The target was plastocyanin from Actinomycetes, a member of a family of small copper proteins that carry electrons, and the sequence used may be one domain of it. The binder was an antibody Fv, with one heavy and one light variable domain. Everything below, structures and outcomes alike, was computed by a structure prediction model and has not been tested in the laboratory. Residues are numbered sequentially along each chain, not by an antibody scheme.

Target sequence: MSTLRLSVSLTLAAALLTGCGGGDDAGTDPAGGSDSDVVITIVDFDYDIAGPVEPGSEVTVVNQDEVGHTVTSDEEGLFDVTVAPGQEVSFTAPDEAGEYPFFCIPHPDMVATLVVE

The site combined strand residues (His69, Thr70, Thr72, Asp80, Thr82, Val83 and Phe103) with loop residues (Phe45, Val67, Gly68, Asp74, Ala84, Ile105, Pro106, His107, Pro108 and Asp109). Much of it was nonpolar, with acidic residues at Asp74, Asp80 and Asp109. Each variant was built on the best design so far, called the reference.

Starting design, heavy then light chain: VH: EVQLVESGGGLVQPGGSLRLSCVASGLTSDYYFMSWVRQAPGKGLEWVSAIFGDDDFTYYSDSVKGRFTISRDSSMNTLYLQMDSLRVEDTAVYFCARKIDYSYSGSASHSTAFAYWGQGTLVTVSS VL: QSVVTQPPSVSAAPGQKVTISCSGGSFGKRLKFVSWYQQLPGTAPKLLIYDNSKRPSGIPDRFSGSKSGTSATLDITGLQTGDEADYYCGTRDSSTGGRVFGGGTKLTVL

## Variant 1: light Asn52 to Asp

Once light Asn52 was swapped to Asp, in CDR-L2, binding to the target was predicted to increase relative to the starting design. The swap was carried forward into the reference. Asn52 had no steady contact with the target, and neither did Asp52. The swap exchanged a neutral side chain for a negatively charged one of similar size, but the contacts did not explain the gain.

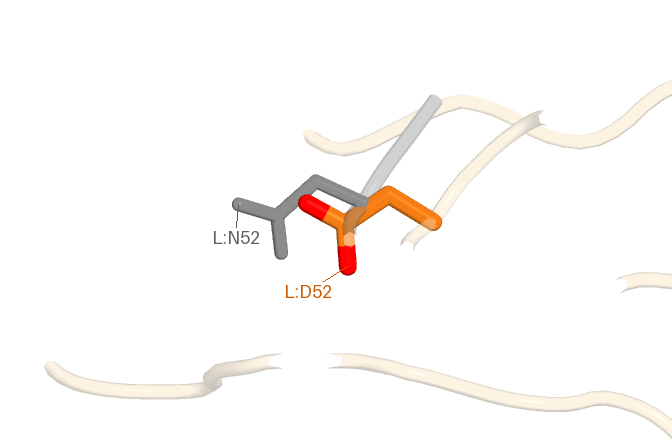
Close-up of light Asn52 to Asp, with the old side chain in gray and the new one in orange; no target residue (blue elsewhere) is close enough to be drawn. In every panel, a dashed line is a polar contact in that particular model; the text goes by what most predictions agree on, which may be fewer bonds.

## Variant 2: heavy Tyr59 to Ser, heavy His110 to Asn

Heavy Tyr59 to Ser with heavy His110 to Asn, compared with the reference, was predicted to reduce affinity for the target by a large margin, and the reference stood. In CDR-H2, Tyr59 had packed against the target's Val67, Pro106 and His107, and its side chain had hydrogen-bonded to the backbone of Gly68. In CDR-H3, His110 had packed against Phe103. The model could not place either new residue reliably. Serine is much smaller than tyrosine and has no ring, which may have cost packing, though the two swaps could not be separated.

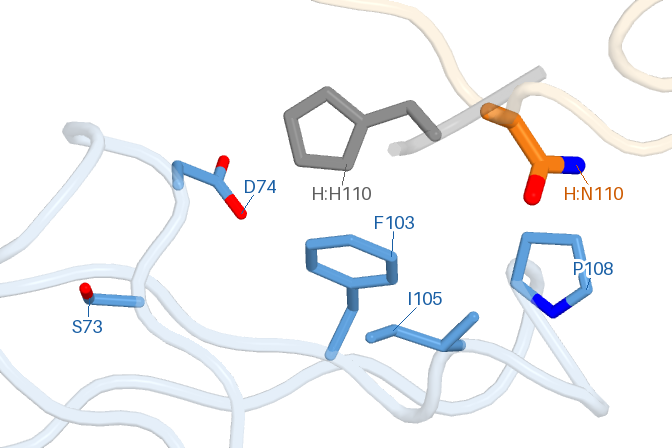
Close-up of heavy His110 to Asn, with the variant laid onto the earlier design's pose, near target Asp74, Phe103, Ile105 and Pro108.

## Variant 3: heavy Tyr59 to Glu, heavy His110 to Val

The variant with heavy Tyr59 to Glu and heavy His110 to Val was predicted to be a far weaker binder than the reference, so neither swap was kept. The contacts at stake were the same: Tyr59 against Val67, Pro106, His107 and the Gly68 backbone, and His110 against Phe103. Neither replacement had a trustworthy position in the model. Glutamate brought a negative charge and no ring to a largely nonpolar patch, a likely handicap, but His110 to Val may have contributed.

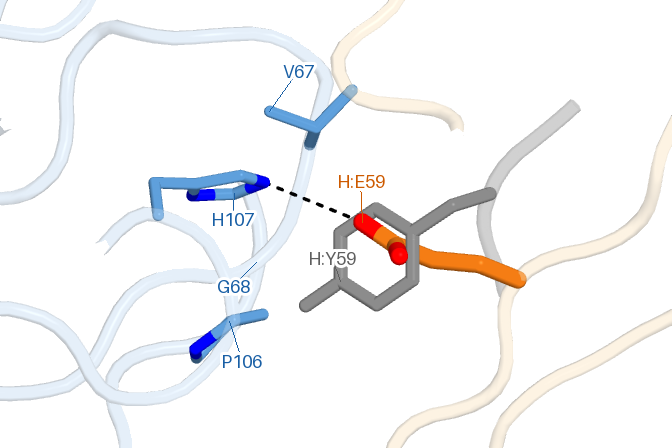
Close-up of heavy Tyr59 to Glu, near target Val67, Gly68, Pro106 and His107.

## Variant 4: heavy Phe57 to Asn, light Phe33 to Tyr

Once heavy Phe57 to Asn and light Phe33 to Tyr were made together, binding to the target was predicted to decrease greatly relative to the reference, which stayed as it was. Phe57, in CDR-H2, had packed against the target's Gly68, Thr82, Val83 and Ala84. Light Phe33, in CDR-L1, had packed against Pro108. Neither new contact could be modelled with confidence. Asparagine is polar and smaller than phenylalanine, so lost nonpolar packing is a reasonable inference; what the added hydroxyl of light Tyr33 did remained unknown.

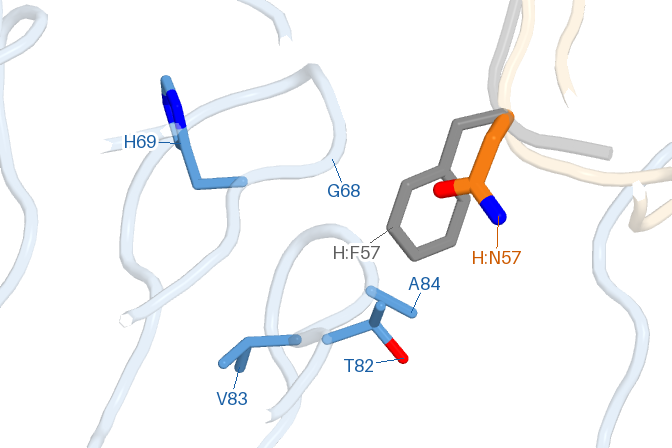
Close-up of heavy Phe57 to Asn, with the variant laid onto the earlier design's pose, near target Gly68, His69, Thr82, Val83 and Ala84.

## Variant 5: heavy Tyr102 to His

Heavy Tyr102 to His, compared with the reference, was predicted to preserve affinity for the target. The result was about level, and the swap was not carried forward. In the reference, Tyr102 in CDR-H3 had no steady contact with the target; His102 came only marginally close to Glu76. With so little contact before or after, a near-neutral result was unsurprising.

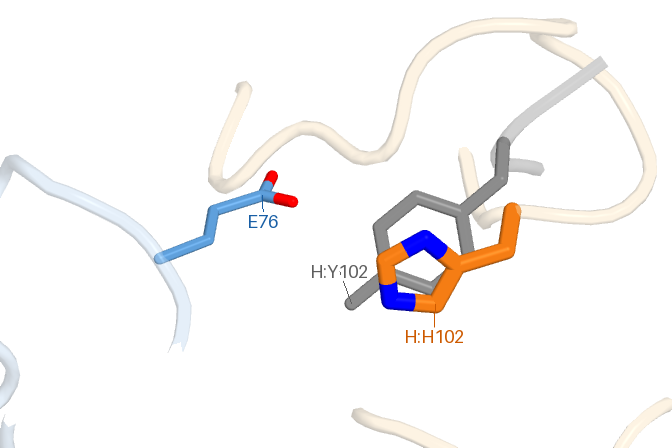
Close-up of heavy Tyr102 to His, near target Glu76.

## Variant 6: heavy Asp55 to Arg, heavy Phe57 to Trp

The variant with heavy Asp55 to Arg and heavy Phe57 to Trp was predicted to be a weaker binder than the reference, and both swaps were dropped. Both positions lie in CDR-H2. Asp55 had hydrogen-bonded to the target's Thr82, while Phe57 had packed against Gly68, Thr82, Val83 and Ala84. The modelled positions of Arg55 and Trp57 were too uncertain to read. Tryptophan kept an aromatic ring but added bulk, and arginine reversed a charge; either change could have done the harm.

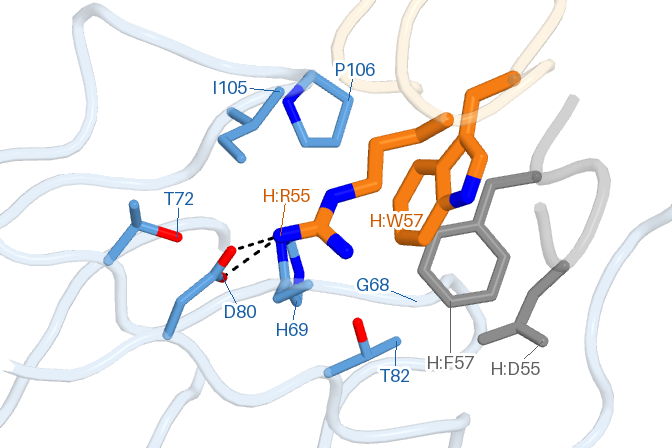
Close-up of heavy Phe57 to Trp and heavy Asp55 to Arg, near target Gly68, His69, Thr72, Asp80, Thr82, Ile105 and Pro106.

## Variant 7: heavy Ser111 to Leu, light Arg92 to Ile

Once heavy Ser111 to Leu and light Arg92 to Ile were combined, binding to the target was predicted to increase relative to the reference. Both swaps were carried forward. Ser111, in CDR-H3, had no steady contact, whereas Leu111 packed against the target's Phe103 and Ile105. Light Arg92, in CDR-L3, had packed against His107, Pro108 and Asp109 and formed a salt bridge with Asp109; Ile92 kept only the packing against Asp109. The pose shifted, and heavy His110 lost its contact with Phe103. New nonpolar packing at Leu111 may have outweighed these losses, but the pair was not separated.

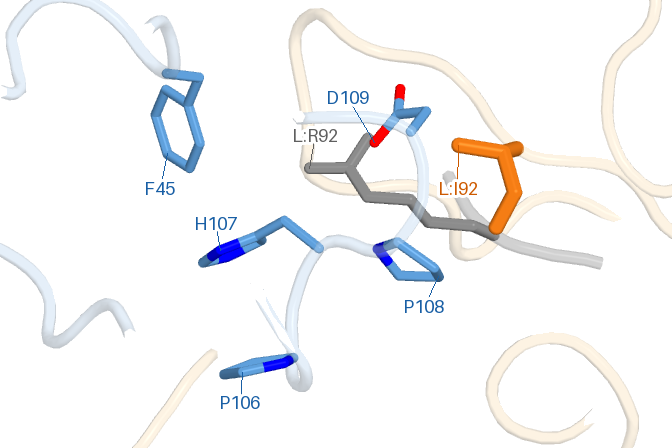
Close-up of light Arg92 to Ile, near target Phe45, Pro106, His107, Pro108 and Asp109.

## Variant 8: heavy Tyr31 to Leu, heavy Thr112 to Leu

Heavy Tyr31 to Leu with heavy Thr112 to Leu, compared with the reference, was predicted to preserve affinity for the target, at about the same level. Neither swap was carried forward. Tyr31, in CDR-H1, had hydrogen-bonded to the target's Asp80 and packed against Ile105; Leu31 made no steady contact. In CDR-H3, both Thr112 and Leu112 packed against Pro108. Leucine cannot make a side-chain hydrogen bond, which fits the loss at Asp80, yet the contacts did not show why the overall result stayed level.

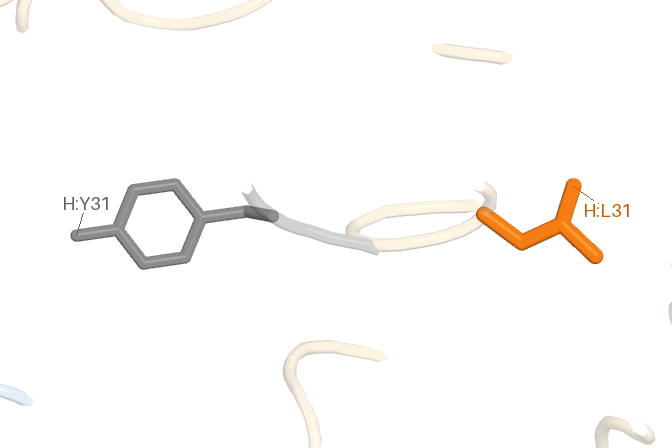
Close-up of heavy Tyr31 to Leu, with the old binder laid onto the new pose; no target residue is close enough to be drawn.

## Variant 9: heavy Phe33 to Lys, light Ser95 to Gly

The variant with heavy Phe33 to Lys and light Ser95 to Gly was predicted to be a far weaker binder than the reference, which was left unchanged. Phe33, in CDR-H1, had packed against the target's Pro106, while light Ser95, in CDR-L3, had made only slight contact with Phe45. Neither new side chain was placed dependably. Lysine put a positive charge where an aromatic ring had met a proline, a plausible reason for the drop, although the light-chain swap was not ruled out.

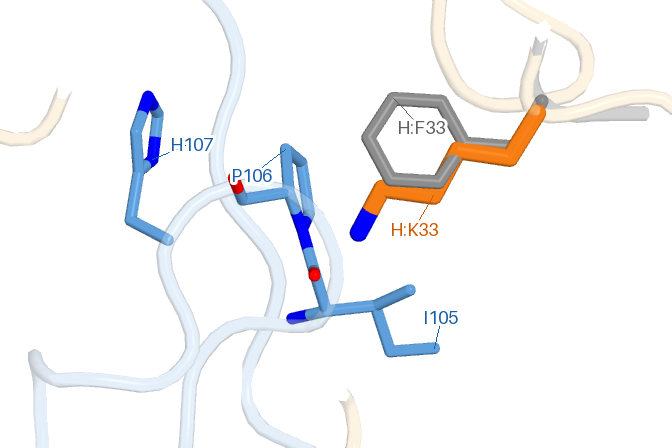
Close-up of heavy Phe33 to Lys, with the variant laid onto the earlier design's pose, near target Ile105, Pro106 and His107.

## Variant 10: heavy Leu111 to Phe, heavy Thr112 to Val

Once heavy Leu111 to Phe and heavy Thr112 to Val were introduced, binding to the target was predicted to increase relative to the reference, and both swaps were carried forward. These CDR-H3 neighbors kept their partners: residue 111 still packed against the target's Phe103 and Ile105, and residue 112 against Pro108. Phenylalanine offered a larger, aromatic surface and valine a less polar one than threonine, so better nonpolar packing is a fair inference, with the credit shared.

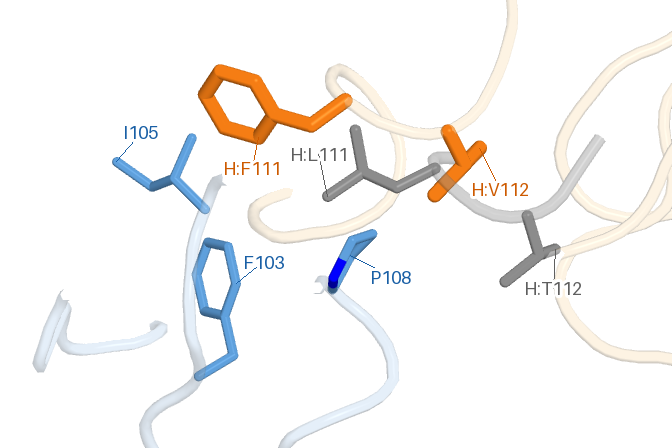
Close-up of heavy Leu111 to Phe and heavy Thr112 to Val, near target Phe103, Ile105 and Pro108.

## Variant 11: heavy Tyr59 to Thr, heavy Ala108 to Leu

Heavy Tyr59 to Thr with heavy Ala108 to Leu, compared with the reference, was predicted to reduce affinity for the target by a large margin, and neither swap was kept. Tyr59 had again packed against Val67, Pro106 and His107 and bonded to the Gly68 backbone; Ala108, in CDR-H3, had packed against Phe103. The model gave no dependable position for Thr59 or Leu108. Threonine lacks tyrosine's ring, and leucine is bulkier than alanine, so either swap may have disturbed the packing.

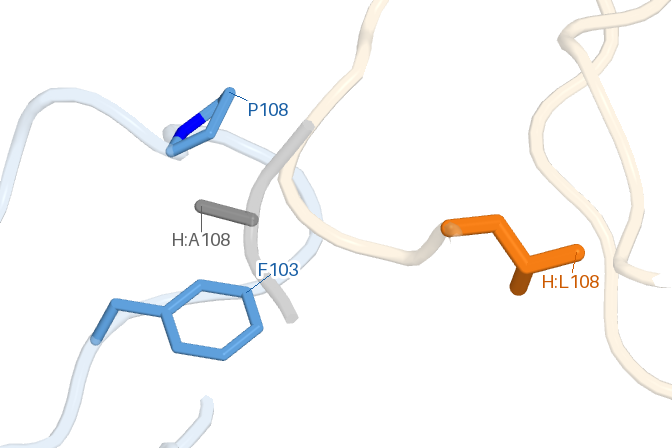
Close-up of heavy Ala108 to Leu, with the variant laid onto the earlier design's pose, near target Phe103 and Pro108.

## Variant 12: heavy Tyr102 to Ser, light Ser95 to Ile

The variant with heavy Tyr102 to Ser and light Ser95 to Ile was predicted to be a stronger binder than the reference, and both swaps were carried forward. Neither Tyr102 nor Ser102 held a steady contact with the target. Light residue 95 touched Phe45 only slightly, as serine and as isoleucine alike. The pose shifted, but the listed contacts did not explain the gain or show which swap produced it.

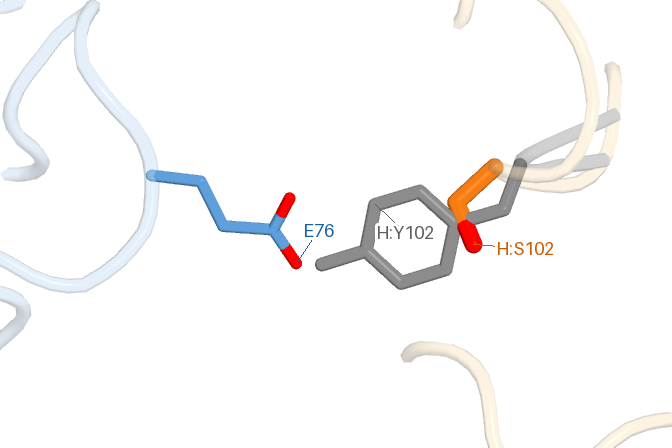
Close-up of heavy Tyr102 to Ser, near target Glu76.

## Variant 13: heavy Ala108 to Gly, light Ser94 to Val

Once heavy Ala108 to Gly and light Ser94 to Val were made, binding to the target was predicted to decrease greatly relative to the reference, and both were set aside. Ala108 had packed against the target's Phe103 and Pro108; light Ser94, in CDR-L3, had made a marginal contact with Asp109. Neither replacement was positioned with confidence. Glycine has no side chain beyond hydrogen, so lost packing at 108 is possible, but the paired swap left the cause open.

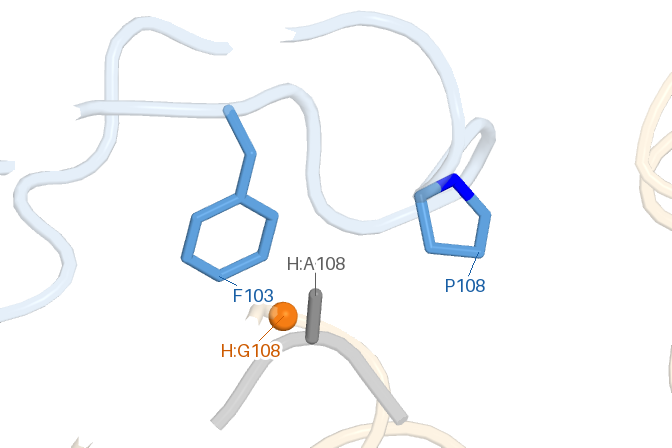
Close-up of heavy Ala108 to Gly, near target Phe103 and Pro108.

## Variant 14: light Thr96 to Tyr

Light Thr96 to Tyr, compared with the reference, was predicted to reduce affinity for the target by a large margin, and the swap was rejected. Thr96, in CDR-L3, had made slight contact with the target's Phe45 and His107; Tyr96 had no steady contact. The pose shifted, and light Phe33 lost its packing against Asp109. Tyrosine is much larger than threonine, so crowding may have forced the shift.

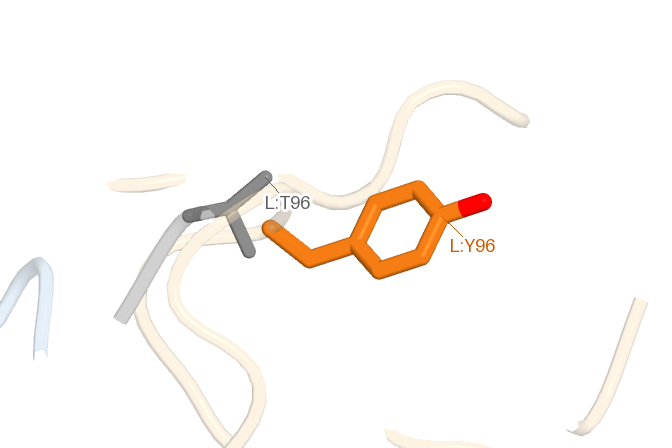
Close-up of light Thr96 to Tyr, with the old binder laid onto the new pose; no target residue is close enough to be drawn.

## The best design

The best design was the reference set by variant 12. It carried heavy Tyr102 to Ser, Ser111 to Phe and Thr112 to Val, and light Asn52 to Asp, Arg92 to Ile and Ser95 to Ile. It was predicted to bind far better than the starting design, and its interface was modelled with confidence.

Final design, heavy then light chain: VH: EVQLVESGGGLVQPGGSLRLSCVASGLTSDYYFMSWVRQAPGKGLEWVSAIFGDDDFTYYSDSVKGRFTISRDSSMNTLYLQMDSLRVEDTAVYFCARKIDSSYSGSASHFVAFAYWGQGTLVTVSS VL: QSVVTQPPSVSAAPGQKVTISCSGGSFGKRLKFVSWYQQLPGTAPKLLIYDDSKRPSGIPDRFSGSKSGTSATLDITGLQTGDEADYYCGTIDSITGGRVFGGGTKLTVL

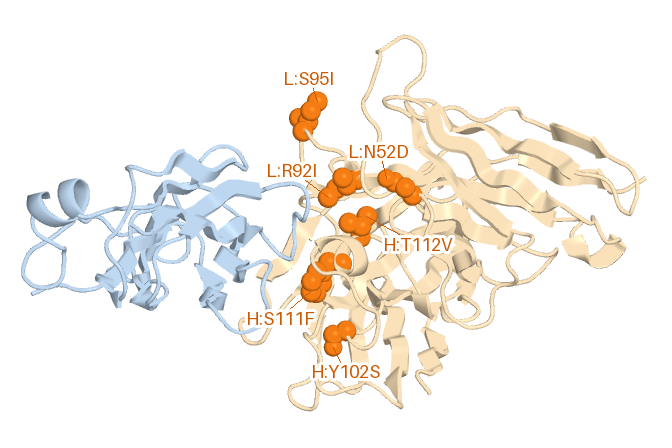
The whole final complex, with the target in pale blue, the binder in pale orange and the side chains that differ from the start as orange spheres.

## What this target wanted from a binder

The predictions favored an aromatic, largely nonpolar heavy-chain surface. Heavy Tyr59 paired ring packing with a hydrogen bond to the Gly68 backbone; Ser, Glu and Thr there all came with large predicted losses, though always beside a second swap. Heavy Phe57 and Phe33 were also best left as phenylalanine: Asn or Trp at 57 and Lys at 33 accompanied losses, again in pairs.

In CDR-H3, the predictions favored a large nonpolar side chain at 111, against Phe103 and Ile105, and valine at 112, against Pro108. Alanine suited 108, since both Leu and Gly appeared in much weaker variants. Those conclusions also rest on paired swaps.

On the light chain, isoleucine at 92 was accepted despite the lost salt bridge with Asp109, and isoleucine at 95 arrived with a gain, neither tested alone. Two light-chain results were isolated: Asp52 helped for no visible reason, and Tyr96 hurt. Heavy 102 tolerated His alone.

The predictions therefore advised against placing charged or small polar side chains at the central aromatic positions, and against adding bulk at light 96.